User: The target is a DUF448 domain-containing protein from a Clostridiales bacterium: MTGKKVPMRTCIACRACKEKKDLLRIVKTNEGIVPDASGKLSGRGAYVCYDSVCVAKMKKTKALNRAFSCDVPESVYDGIEEAIKSENKS
The starting minibinder is: PSMREKLILILSLMRNEYGMNKNEVADLFGEYIAMAPEISPKDLKIILDSFDKLAEENEYISAEAVLKIFESFPKYAKVFDRIADEILAQLQ

Co-folded model of the target and the binder:
């Protein structure tokens, strides 16, 4: 970075503004909607806190359906929720 | 300031202060637009697809191109004005 500001994003659940590295990126790819911890996956991204409360709210409100303009299967939300609960318990 | 003036400043900040590429620009606009509950799912798909297309077809995203998208949906003019203000607040 040649003096550039760090890109910020907004959690789709709580609207907290954080650096991209502090949010879980979720990407719609040709193969499905998946978490993208590396930031390498091509596609449009949505961001959510690494916080089970935020992920639960995202699931309840179906926030990814709006962000990706499609019907996101519940299994996608469940997988993200499970992954976050696993990390938070560590 | 006018919507055009807001968009010129937004895009200048994104590129010059943050070093965002065209895909990151489109993603940030899409993030704020998708969070606006006033926009119907049908219109949201059209708007977001338009931003994706801008990023695919152009070397960079211009203020005029974004303004054209917003002007295609005059019923959301107040919503887009709020979105521009929210983005400016985050970038400044």
Where do they meet?

Model: Binder helix 1 lies against the target's K4–P7 loop, helix 2 meets R9, T10, R15 and K20, and helix 3 covers R44, R66 and S69. The site is rich in positive charge. Every structure and binding effect here is computed, not measured.

User: The first step is L44E. Binder L44 packs against target R66. What is your verdict?

Model: Strongly unfavourable: predicted binding plunges, and no reliable complex emerges. Glutamate could pair with arginine, but this spot probably needs leucine's nonpolar surface.

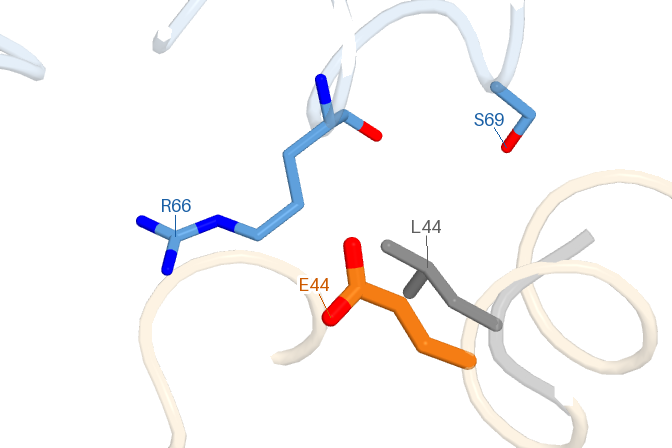
L44E beside target R66 and S69, with the old side chain gray, the new one orange and target residues blue. The close-ups each come from a single predicted structure, whose polar contacts are dashed; the text goes by what most predictions agree on, which may be fewer bonds.

User: Binder I39 makes a backbone hydrogen bond to target R66, and binder L48 rests on target R44. Would I39L/L48Q disrupt binding?

Model: No, predicted binding looks undisturbed. L39 keeps the backbone bond, while Q48 still lies on R44 and adds hydrogen bonds to target S69 and the A67 backbone. These bring no net gain, so the starting design stays.

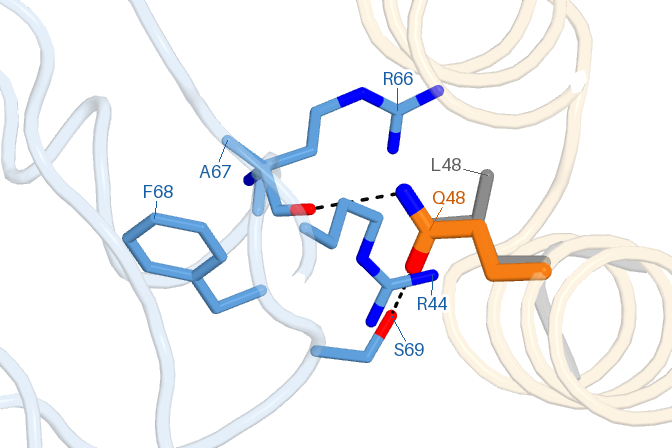
L48Q with target R44, R66, A67 and S69.

User: Binder D27 grazes target R9, R44 and G45, and binder P41 grazes R66. Does D27Y/P41Y impair binding?

Model: No, modelled binding is about the same, and neither substitution is kept. Y27 packs against target G43 and R44, and Y41 hydrogen-bonds to the S69 and C70 backbone. Binder E31 loses its bond to the target T10 backbone, perhaps offsetting the gains.

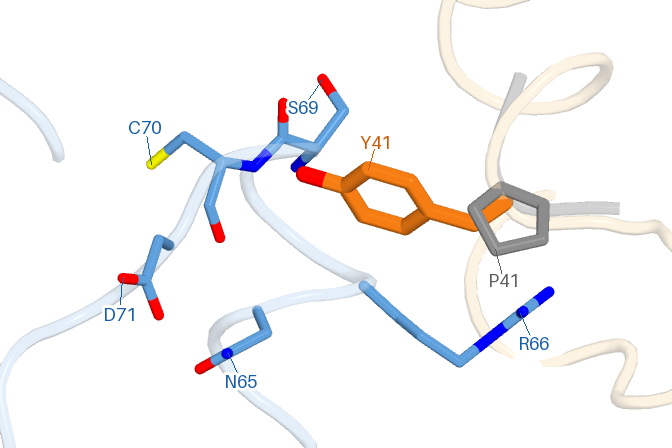
P41Y near target R66, S69 and C70.

User: Binder Y18 lies across target K5, V6 and P7, and binder Q90 hydrogen-bonds to the target M8 backbone. Predict the consequence of Y18F/Q90Y.

Model: Probably much weaker engagement, with no dependable placement of the binder. Losing the tyrosine hydroxyl or the glutamine amide could be responsible; the pair cannot tell us which.

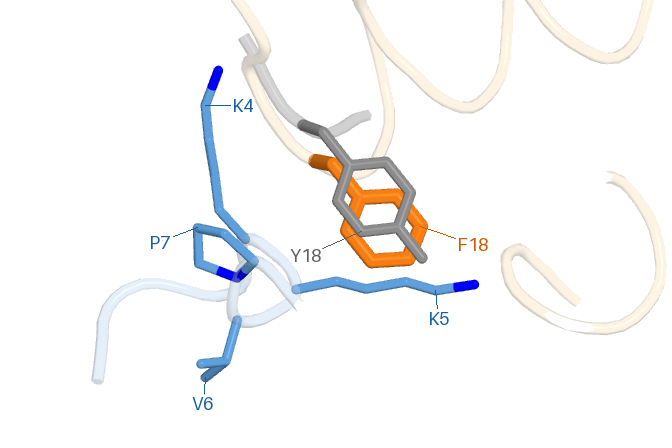
Y18F against target K4 through P7.

User: How do you judge E17W? Binder E17 bonds to target K5, backbone to backbone.

Model: Unfavourable; predicted binding goes down and the docking becomes uncertain. Tryptophan could make the same backbone bond, so the loss may reflect its bulk or the missing negative charge near a lysine-rich loop.

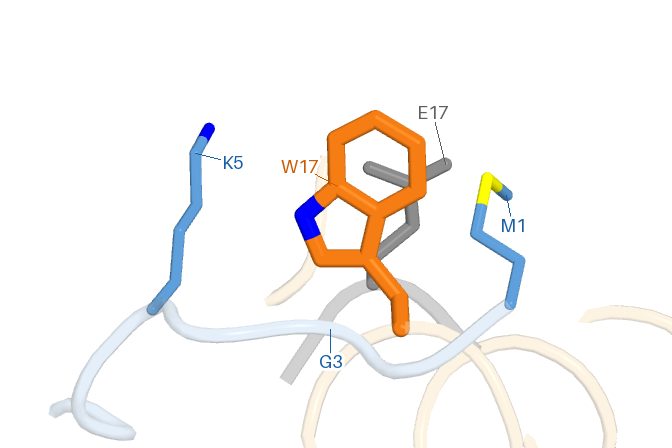
E17W near target M1, G3 and K5.

User: Binder E24 forms a salt bridge with target K20, and binder Y32 just brushes T10. Would E24L/Y32T upset binding?

Model: No, computed binding hardly moves, and the pair is not adopted. Neither new residue holds a steady contact, while binder Q90 gains a hydrogen bond to T10. The K20 bridge seems dispensable here.

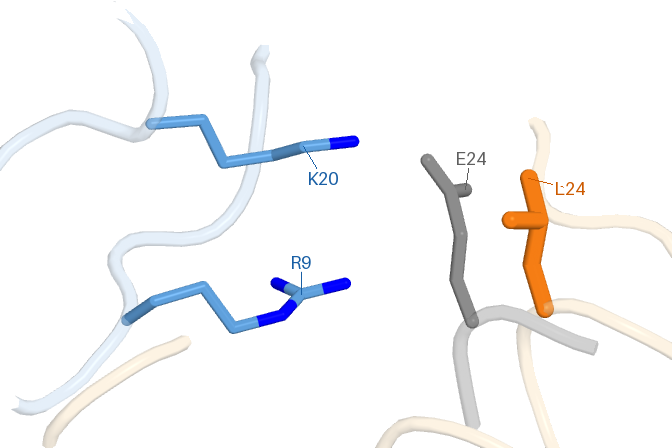
E24L with target R9 and K20.

User: Binder A36 hydrogen-bonds to target R66 through its backbone. Does A36S impair binding?

Model: No, predicted binding is left intact. Serine keeps that bond, and its hydroxyl adds no target contact. Alanine stays.

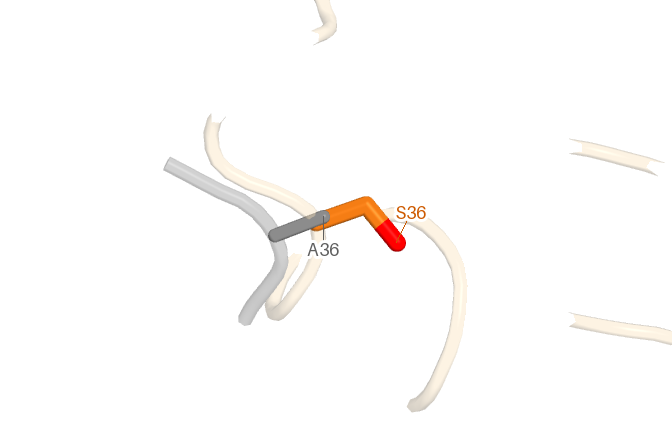
A36S, with no target residue close enough to be drawn.

User: What do you expect from E17K/Q90R, at the binder residues bonded to the backbones of target K5 and M8?

Model: Probably weaker engagement, and the model cannot settle on a complex. Both substitutions add positive charge facing a basic target, so repulsion is plausible, though their shares are unknown.

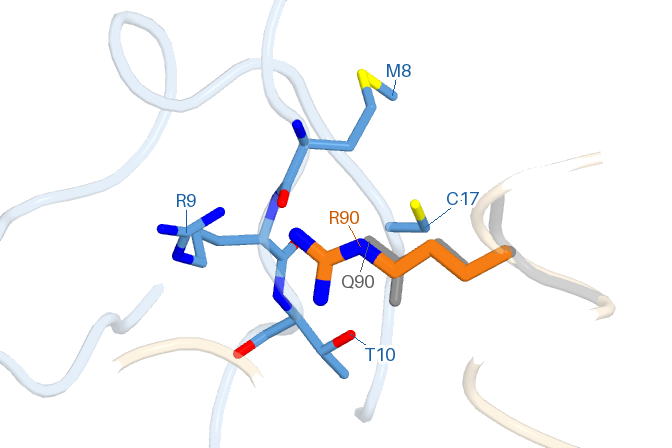
Q90R laid onto the earlier design's pose, near target M8, R9, T10 and C17.

User: Binder L28 packs against target R9, and I39 has its backbone bond to R66. What is the verdict on L28F/I39L?

Model: Favourable; predicted binding goes up, making this the best design so far. F28 and L39 keep the old contacts, and binder D27 gains a salt bridge with target R44. A subtle repositioning may help, but neither substitution can take sole credit.

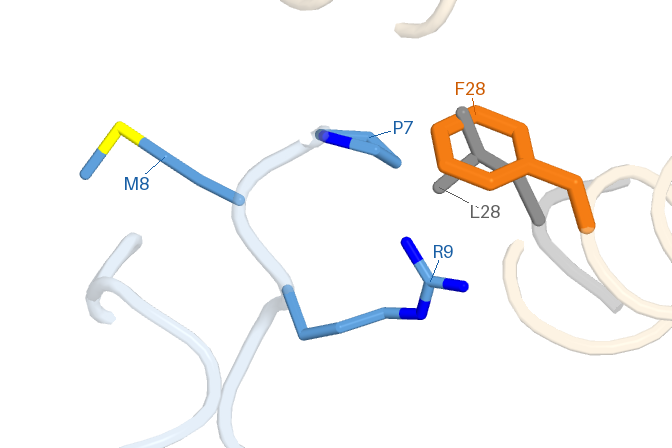
L28F beside target P7, M8 and R9.

User: On that design, would Y18W/P37D disrupt binding? Binder Y18 covers target K5 to P7, and binder P37 only skims R66.

Model: Yes, severely, according to the prediction, which offers no trustworthy complex. Both replacements of Y18 accompany large losses, suggesting a close fit for tyrosine, but removing proline could also unsettle the binder's loop.

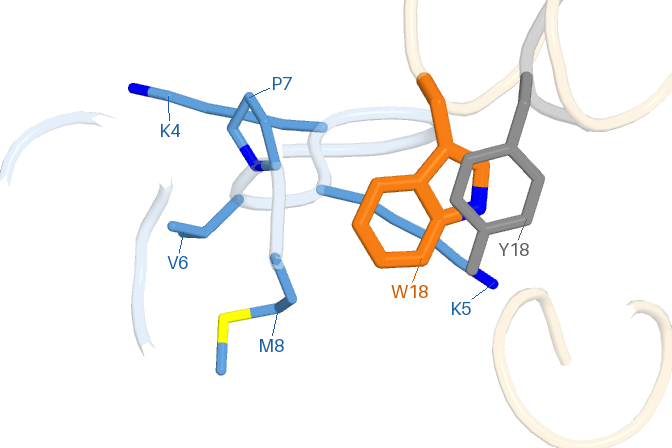
Y18W against target K4 through M8.

User: Binder E17 pairs with the target K5 backbone, and binder Q92 lightly touches K5. Does E17W/Q92Y hurt binding?

Model: Yes, modelled binding is badly impaired, and the binder's placement is unclear. E17W is unfavourable alone, so it likely contributes; the part played by Q92Y is unresolved.

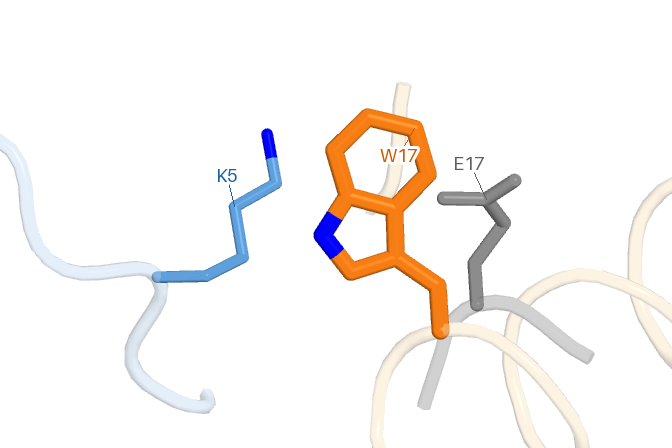
E17W next to target K5.

User: Binder A55, in helix 3, has no stable target contact. Predict the effect of A55L.

Model: Probably much stronger engagement, and this becomes the best design so far. L55 packs against target G43 and R44. Binder N23 gains a hydrogen bond to the G43 backbone and binder E24 engages target R9 and K20, although D27 lets go of R44. Leucine likely reaches surface that alanine cannot, covering the glycine and the nonpolar stem of the arginine.

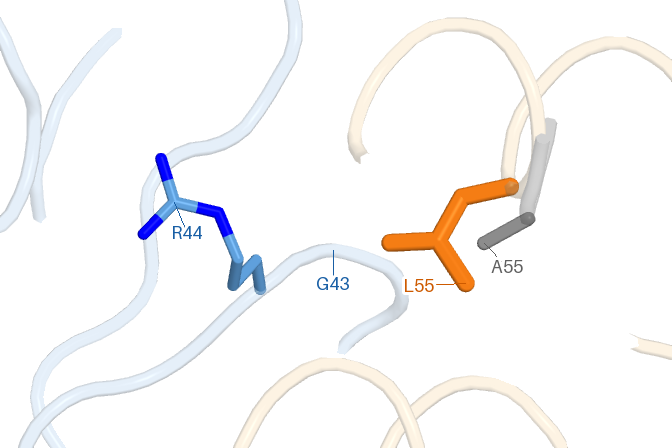
A55L with target G43 and R44, the old binder laid onto the new pose.

User: Binder L48 now sits on target R44 and S69. How would you rate L48Q alone?

Model: Unfavourable; predicted binding falls. Q48 hydrogen-bonds to target R66, A67 and S69, but binder A26 loses its packing on R44 and binder D49 its salt bridge with target K28. Since glutamine is tolerated earlier alongside I39L, its cost probably depends on the surrounding fit.

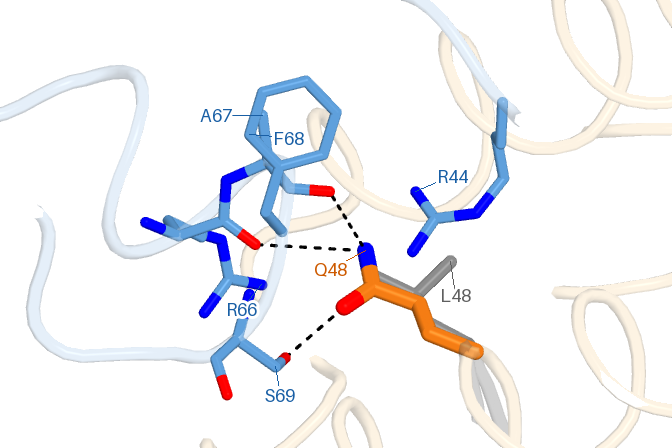
L48Q among target R44, R66, A67 and S69.

User: Binder R15 has only slight contact with target K4, as does binder Q90 with M8 and C17. Would R15Y/Q90N disturb binding?

Model: Yes, computed binding weakens. Y15 finds no lasting contact, and the shorter N90 only brushes M8. Such faint contacts do not really explain the drop.

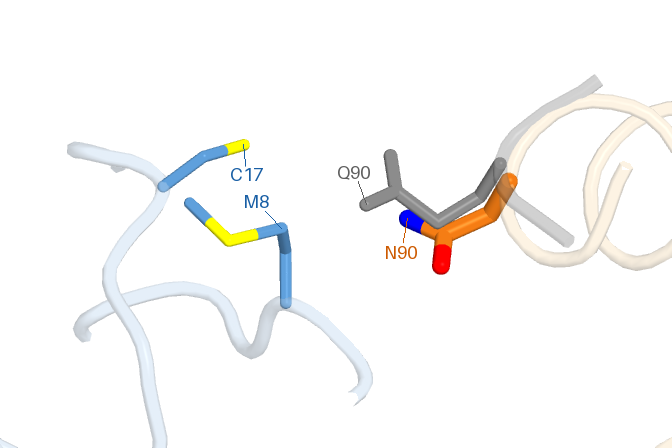
Q90N near target M8 and C17.

User: Binder A34 has a backbone bond to target R66, and L48 packs against R44 and S69. Does A34S/L48E impair binding?

Model: Yes, predicted binding drops steeply. S34 keeps its bond, and E48 forms a salt bridge with R44 and hydrogen bonds to S69. Yet binder A26 leaves R44, and binder D49 and D52 both lose target K28. As with glutamine, a polar residue at 48 may shift helix 3, though A34S could share the blame.

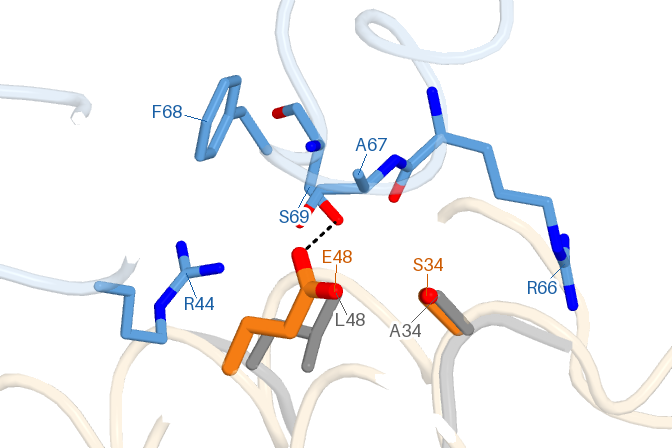
L48E/A34S with target R44, R66, A67 and S69.

User: Binder F28 rests on target R9, while binder K78 has no steady target contact. What follows from F28L/K78R?

Model: Probably stronger engagement, giving a new best design so far. L28 still packs on R9, and R78 makes no steady contact either. Binder Q90 regains its bond to the M8 backbone, while D49 loses K28. The contacts offer no clear cause, but phenylalanine at 28 appears unnecessary.

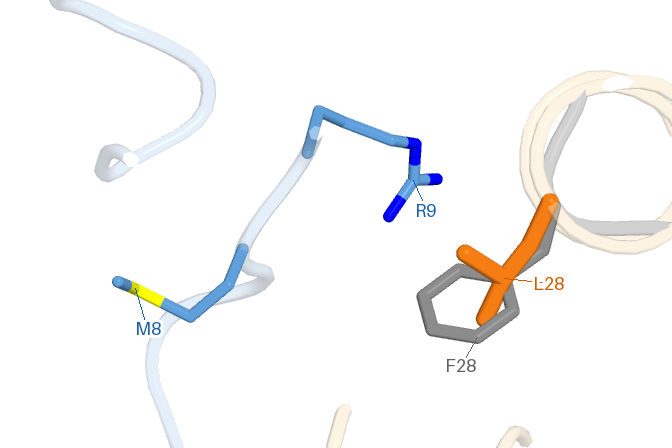
F28L beside target M8 and R9.

User: Binder P37 sits at the fringe of target R66. What is your call on P37E?

Model: Neutral; predicted binding is flat, so proline stays. E37 forms no salt bridge with R66, and binder L39 loses its backbone bond to it. Having an opposite charge nearby seems insufficient.

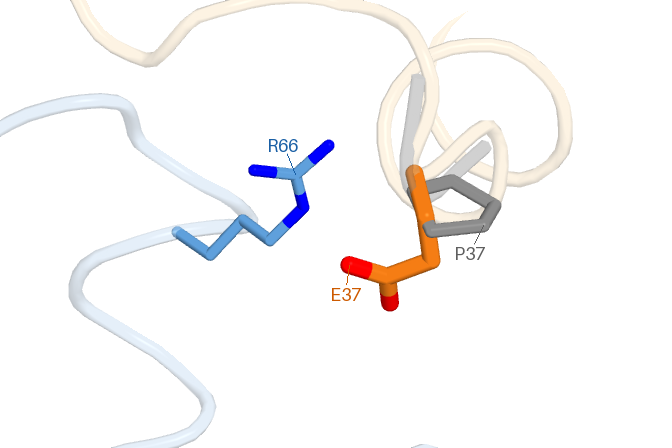
P37E near target R66.

User: Which design is best overall?

Model: The one carrying I39L/A55L/K78R, predicted to bind far better than the start, with a confidently modelled interface: PSMREKLILILSLMRNEYGMNKNEVADLFGEYIAMAPELSPKDLKIILDSFDKLLEENEYISAEAVLKIFESFPKYARVFDRIADEILAQLQ

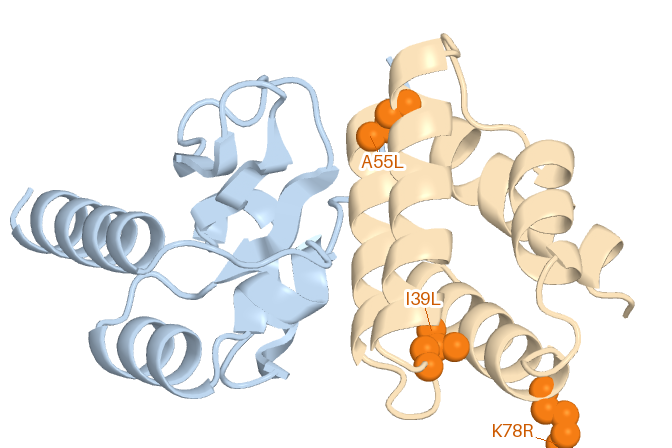
The whole final complex, with the target pale blue, the binder pale orange and side chains that differ from the start as orange spheres.

User: What does this target want from a binder?

Model: The predictions favour nonpolar packing against its arginines: binder L44 on target R66, L48 on R44 and S69, and L55, the clearest single gain, on G43 and R44. Leucine also suffices at binder 28, against R9.

Around that packing, the favoured design places acidic and polar groups. Binder D27 pairs with target R25, D52 with K28 and R44, and E31 hydrogen-bonds to T10, while the backbones of binder A34, A36 and L39 hold R66. Along the target's K4–M8 stretch, the predictions favour keeping binder E17, Y18 and Q90, though the evidence for the latter two comes from paired substitutions.

They argue against tryptophan at binder 17, added positive charge at 17 and 90 together, and trading the leucines at 44 or 48 for acidic or polar residues. Even on this basic surface, an extra salt bridge or hydrogen bond need not improve predicted binding.